The starting design was a 76-residue minibinder that laid two helices against azurin, a small bacterial copper protein that carries electrons.

Target sequence: MKKLMIPAIAALMSVAVFAEDAAKPADTAAAPADGACHAVAKGDDAMKFDIKEIKINKASCPEFTVEIDHVGKLPAAAMGHNVVITKTADVDAVAKEGAGAAATNYVKDGDTRVIAHTKVVGGGEKDSVTFKTDVLEAGGDYDFFCSFPGHYAVMRGKVVVE

Starting binder sequence: QVADDADDDSEREEILEELIQYLRLLRATLEYYEEYREENPDGDDDDDDVERRLRKMIRYYQEMILELIEELAALQ

A model of the two together, with the target as the first chain:
Amino acid sequence: MKKLMIPAIAALMSVAVFAEDAAKPADTAAAPADGACHAVAKGDDAMKFDIKEIKINKASCPEFTVEIDHVGKLPAAAMGHNVVITKTADVDAVAKEGAGAAATNYVKDGDTRVIAHTKVVGGGEKDSVTFKTDVLEAGGDYDFFCSFPGHYAVMRGKVVVE
Amino acid sequence: QVADDADDDSEREEILEELIQYLRLLRATLEYYEEYREENPDGDDDDDDVERRLRKMIRYYQEMILELIEELAALQ
């Protein structure tokens, strides 16, 4: 039985995507609206993601949305999580250079190696980022990871681009 | 030397800020580790993935702190 008593009453968040008029923006980008172009990574207080892979089909997803959902209870200052996407070869350098950058979500400001990143969130919180998939090469080597200091060693997975 | 090292003072301050950050992270992780162990006292002989991840992170923060202390000392 856990003794951590954090009342994570994360009210309101329903920014709700009552994107009711999905029709109008679609005229310019034709982006699908749901699960096909969206992935959720749940991060917890044990520094784990619930998924090991994000699949992106460029032909069906000109844009893709990645969400971090912190299902733990600890605050962002102690157990923050984000999702950062880079080429596999860049993970270590991006993570190490971002470890001192708390003000920019542990991503070094202006780091052009970063394809996309969410904000850092604490327990009970969520954040999403939408990015254009034209920057990805089908069959390329890409990873997603958490850049909170040290977490990249245990919170990392593959981004498979088709 | 009078106006010798504004750059060294700035670098020292950055190292100190980073050191404080890792000290806070170490403390928070140690507190969570102790609470986790109290809630799971019958750990058996099985290493829990949670406990192992927490210990790995504690070591990581300790190593970063030691490296920053050495950098700070090298600045004189």

The binder's first helix reached the target's A99 through Q21, its F148 and P149 through Y22 and L25, and its D45, L74 and A78 through A28 and Y32. The second helix ran along target residues 46–48 and 149–154. All structures and binding effects described here were computed, not measured. Each mutant was built on the best design so far, called the baseline.

## Mutant 1: Q21T

The binder's Q21, in the first helix, hydrogen-bonded to the backbone of the target's A99. The Q21T substitution sharply reduced predicted affinity. No reliable pose emerged, so the cause was uncertain. Threonine is shorter and branches close to the backbone, which may have hindered the bond or strained the helix.

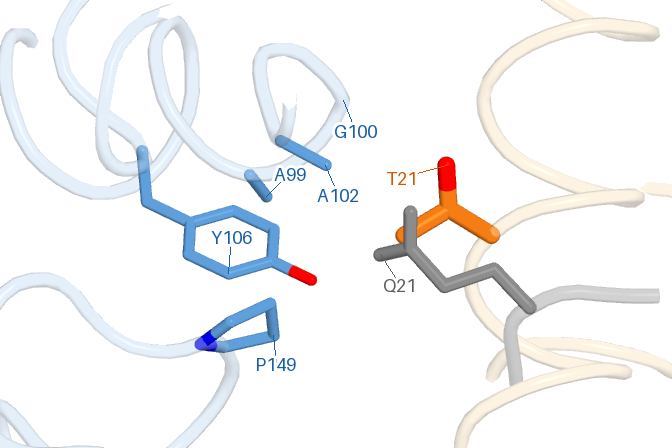
Q21T near the target's A99, Y106 and P149, with the old side chain gray, the new one orange and target residues blue. These views use one predicted model apiece and draw its polar contacts as dashes; the text follows the consensus of the predictions, so the two can differ.

## Mutant 2: Y32I+M57F+Y61I

The binder's Y32 lay against the target's D45 and L74, M57 against its M47, G150 and H151, and Y61 both touched P149 and hydrogen-bonded to its backbone. If the binder took on all three edits, its engagement was expected to be severely impaired. The mutant could not be placed with confidence. Isoleucine lacks tyrosine's ring and hydroxyl, and phenylalanine is stiffer than methionine, but no single edit could be blamed.

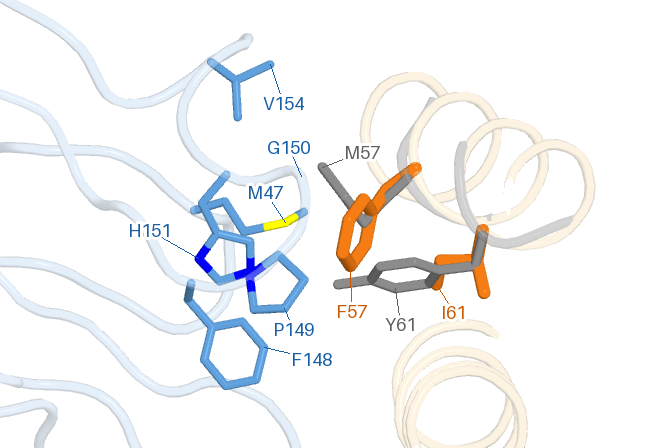
M57F+Y61I laid onto the earlier pose, near the target's M47 and F148–H151.

## Mutant 3: R53Q

The binder's R53, in the second helix, hydrogen-bonded to the backbones of the target's M47 and V154 and leaned on its K48. The R53Q variant was predicted to bind worse. Its pose was uncertain. Glutamine, shorter and uncharged, perhaps could not bridge the two backbone sites, and nothing else had changed to compensate.

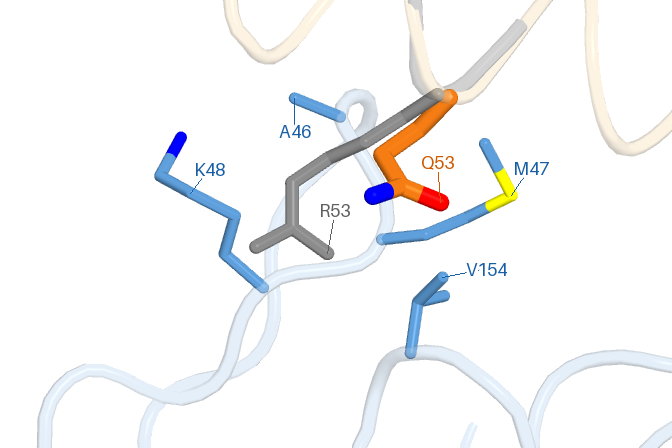
R53Q laid onto the earlier pose, near the target's M47, K48 and V154.

## Mutant 4: M57H

The binder's M57 sat between the target's M47 and its G150 and H151. The M57H variant probably bound far less strongly, according to the prediction, and had no dependable pose. A rigid, polar ring plausibly suited this spot poorly compared with a pliable nonpolar chain.

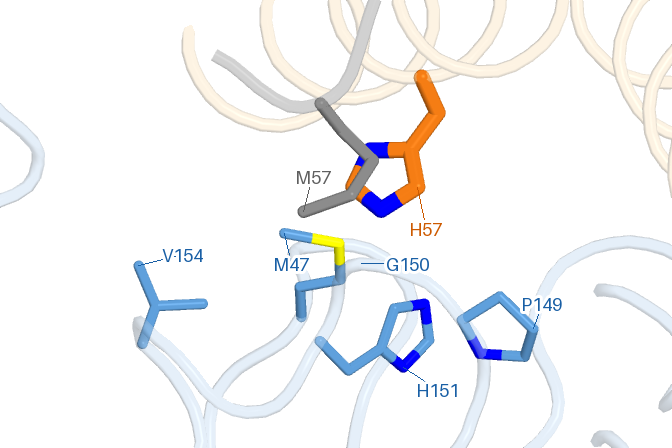
M57H beside the target's M47, G150 and H151.

## Mutant 5: D48Q

The binder's D48, in an acidic run at the start of the second helix, had no lasting contact with the target. With D48Q applied, predicted binding was enhanced, and this mutant became the baseline. Q48 also stayed clear of the target, so contacts did not explain the gain. Removing a charge from the crowded aspartates may have steadied the helix.

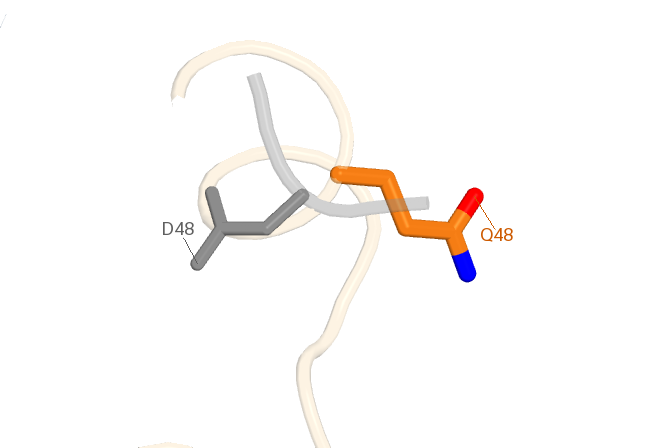
D48Q, with no target residue close enough to be drawn.

## Mutant 6: Q21S

In the new baseline, the binder's Q21 only grazed the target's A99, Y106 and P149. Relative to that baseline, Q21S made the modelled interaction much weaker. No trustworthy pose was found. As with threonine, a short side chain may have been unable to support this edge of the interface as the binder then sat.

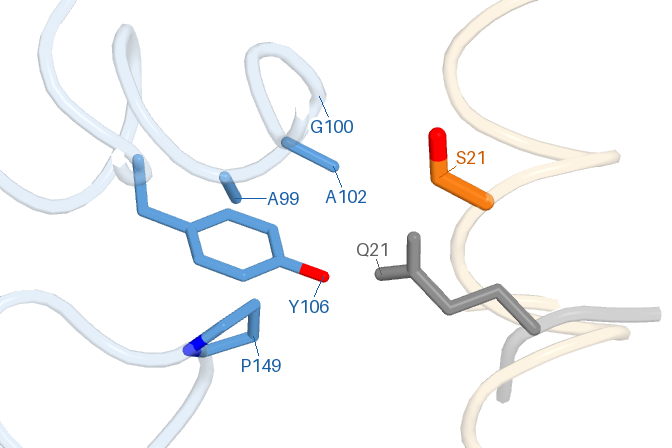
Q21S near the target's A99, Y106 and P149.

## Mutant 7: Y36V+R53A+K56F

The binder's Y36 made no steady contact, while R53 now rested on the target's K48 and K56 on its V154. The triple substitution enhanced predicted affinity and was carried forward.

The pose shifted. A53 settled against the target's A46 and F56 against its M47, while V36 stayed out of contact. The binder's Y32 left the target's D45 and gained P75 and A78, and the binder's V50 picked up D45. Replacing two long, charged side chains with nonpolar ones may have allowed a closer fit, though the edits were not tested separately.

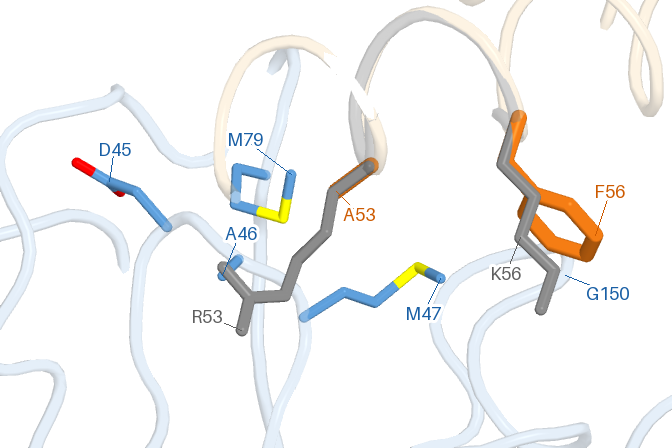
R53A+K56F near the target's A46 and M47, with the old binder laid onto the new pose.

## Mutant 8: Q21S

After the shift, the binder's Q21 brushed the target's G100, A102 and Y106. If this baseline took on Q21S, its engagement was expected to be roughly preserved, and the edit was not kept. S21 lightly touched the target's A99 and G100. The same edit had been very costly in mutant 6, suggesting that the shifted pose relied less on glutamine here.

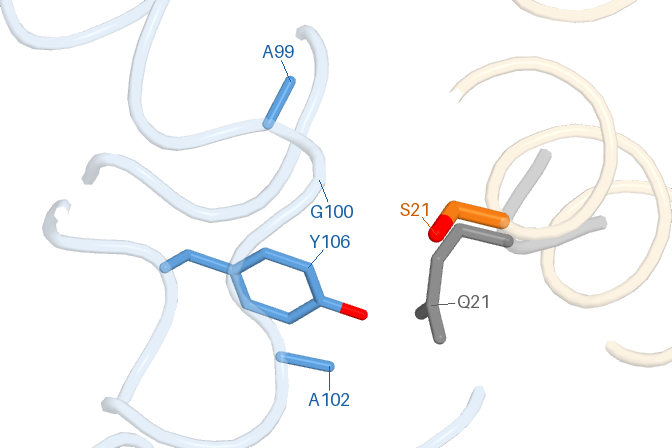
Q21S near the target's A99, G100 and Y106.

## Mutant 9: Y60F

The binder's Y60, in the second helix, covered the target's G150. The Y60F variant was predicted to bind about equally, so the baseline stood. F60 still covered G150, although the binder's M57 lost touch with that glycine. The tyrosine hydroxyl apparently contributed little.

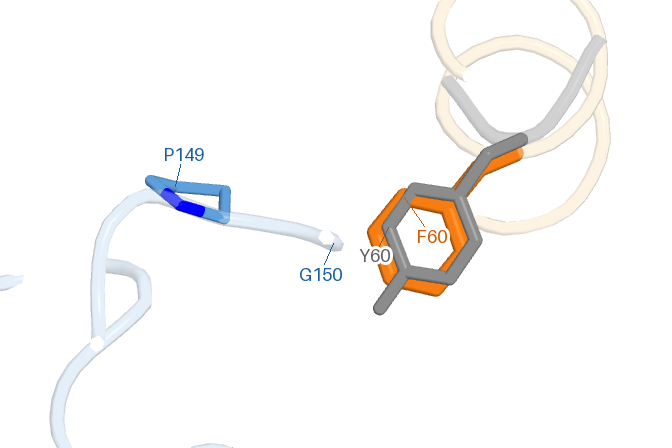
Y60F beside the target's P149 and G150.

## Mutant 10: E18K+Q21S+M57L

The binder's E18 had no steady partner, Q21 skimmed the target's G100, A102 and Y106, and M57 nestled against its M47, G150 and H151. This variant was predicted to bind more strongly and became the baseline.

K18 came just within reach of the target's K96, E97 and G100. S21 hydrogen-bonded to the backbone of the target's A99, and the binder's Y22 now rested on that alanine. L57 kept methionine's partners. Leucine is nonpolar and favors helices, and lysine may have complemented E97. Since Q21S alone had been neutral on the same baseline, the gain seemed to need at least one of the other edits.

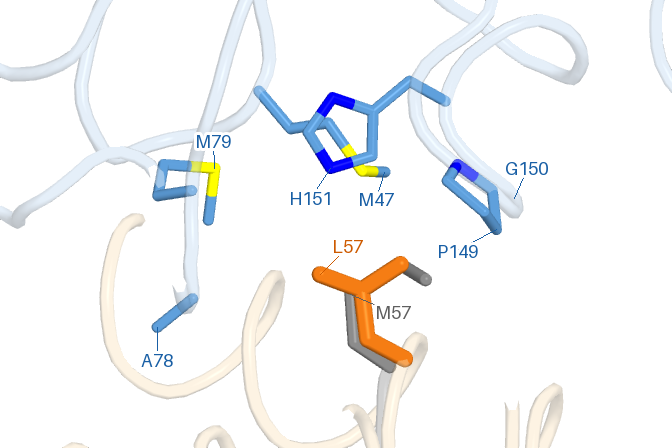
M57L among the target's M47, G150 and H151.

## Mutant 11: S10K

The binder's S10, early in the first helix, had no regular contact with the target. With S10K applied, computed binding was more or less maintained, and the baseline was unchanged. K10 found no partner either, which probably explained the indifference. Elsewhere, the binder's F56 gained contact with the target's A153.

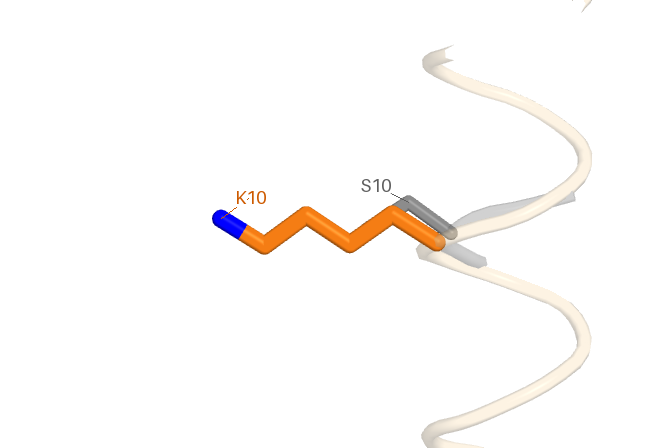
S10K, with no target residue within drawing range.

## Mutant 12: D49R

The binder's D49, near the start of the second helix, grazed the target's A46 and K48. Relative to the baseline, D49R made the predicted interaction neither clearly stronger nor weaker, and it was set aside. R49 formed a salt bridge with the target's D44 and leaned on its A46, while the binder's L54 lost the target's L74. That loss may have offset the gain, and salt bridges at an interface's edge often add little because water competes for the charges.

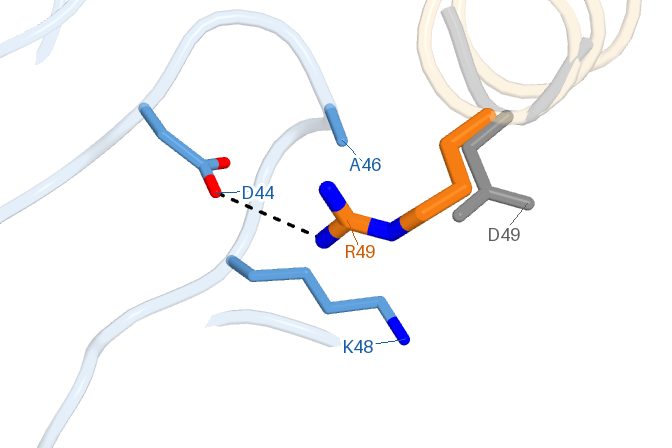
D49R near the target's D44, A46 and K48, with the old binder laid onto the new pose.

## Mutant 13: E14D

The binder's E14, in the first helix, formed a salt bridge with the target's K108. The E14D substitution was about neutral for predicted affinity and was not retained. D14 kept the bridge, presumably because the flexible lysine could accommodate a shorter acid.

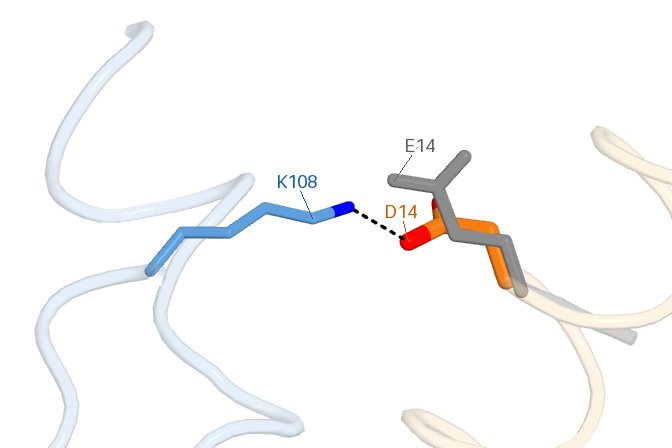
E14D with the target's K108.

## Mutant 14: V2N+L23T+A74R

The binder's V2 lay in a loop, L23 in the first helix and A74 in the second, none in sustained contact with the target. If the binder took on these edits, its engagement was expected to stay much the same, so the baseline remained. The new residues also stayed off the target, a likely reason for the small effect. The binder's F56 again picked up the target's A153.

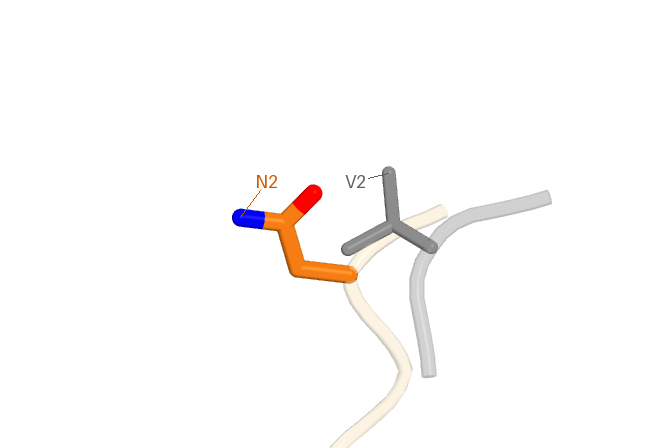
V2N, with no target residue near enough to appear.

## Mutant 15: L25F

The binder's L25, midway along the first helix, pressed against the target's F148 and P149. The L25F variant was predicted to bind far worse. F25 kept both partners and added the target's Y106, and F56 reached A153. However, the binder's S21 and Y22 lost their hold on the target's A99, and its L54 lost L74. The larger ring probably wedged the surfaces apart, costing more than its added contact returned.

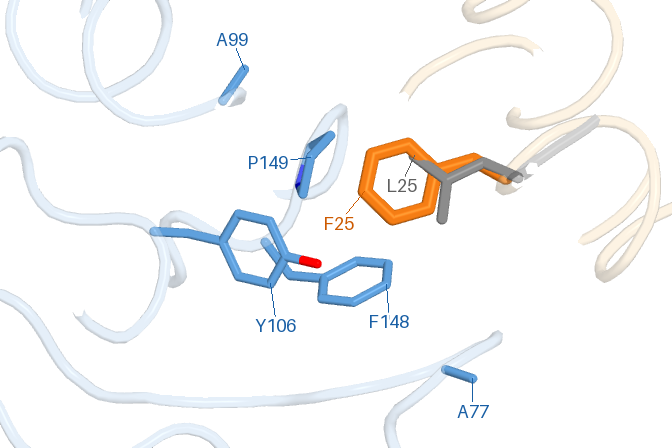
L25F near the target's Y106, F148 and P149, with the old binder laid onto the new pose.

## Mutant 16: T29M+D49V+Y61I

The binder's T29 lightly touched the target's A78, D49 skimmed its A46 and K48, and Y61 lay on P149 and hydrogen-bonded to its backbone. This variant was predicted to bind much less strongly.

M29 only brushed the target's A78 and F148, and V49 rested on its A46. I61 lost the hydrogen bond and scarcely reached P149, and the binder's S21 lost its bond to A99. Y61I had now appeared in two large losses, making it a suspect, although it was never tested alone.

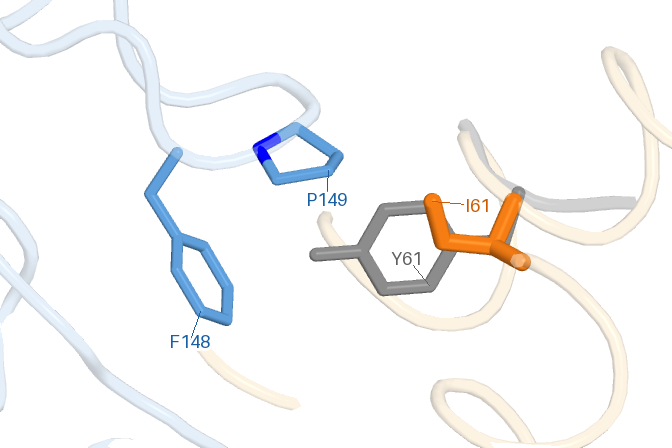
Y61I near the target's F148 and P149.

## Mutant 17: S21N+R27G+Y60D

The binder's S21 hydrogen-bonded to the backbone of the target's A99, R27 had no stable contact, and Y60 lay over the target's G150. With these edits applied, predicted binding was roughly maintained, and the baseline stayed.

N21 kept the A99 bond and also touched and hydrogen-bonded to the target's Y106. G27 made no contact, D60 hardly reached G150, and the binder's Y22 gained the target's P149. Gains at position 21 may have balanced the lost ring and a helix-weakening glycine, or each effect may simply have been small.

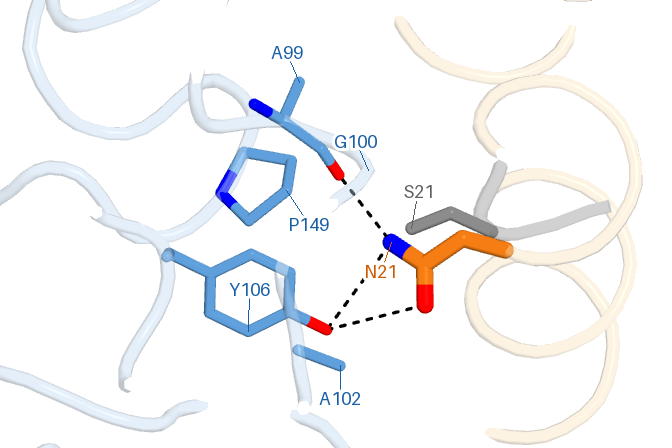
S21N near the target's A99 and Y106.

## The final design

The best design was mutant 10, which carried E18K+Q21S+Y36V+D48Q+R53A+K56F+M57L. It was predicted to bind far better than the start, with a confidently modelled interface.

Final binder sequence: QVADDADDDSEREEILEKLISYLRLLRATLEYYEEVREENPDGDDDDQDVERALRFLIRYYQEMILELIEELAALQ

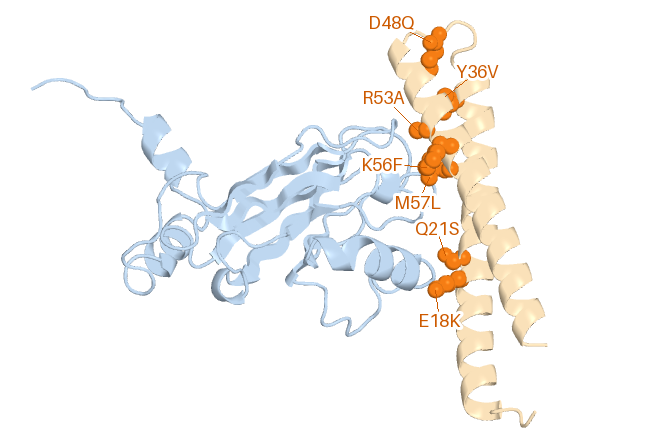
The whole final complex, with the target pale blue, the binder pale orange and side chains that differ from the start as orange spheres.

The predictions favored a mostly nonpolar face over the target's M47 and its F148–H151 stretch. On the binder, that meant leucine at 25, where phenylalanine seemed too bulky, and leucine or methionine at 57, where both mutants with rings fared badly. Y61, with its bond to the backbone of the target's P149, looked worth keeping. Position 60 tolerated loss of its hydroxyl, and even aspartate alongside other edits.

The favored pose also set a small A53 against the target's A46 and an aromatic F56 against its M47, with the binder's Y32 and L54 covering the patch around the target's L74. Near the target's A99, it used Y22 and a hydrogen-bonding serine or asparagine at binder position 21, although serine was tolerated only after the pose had shifted.

At the rim, either acid at binder position 14 paired with the target's K108, an added salt bridge from position 49 brought no clear benefit, and glutamine was preferred to aspartate at 48. Above all, the predictions argued against extra bulk at 25, a polar ring at 57, and changes that loosened the backbone hydrogen bonds to the target's A99 and P149.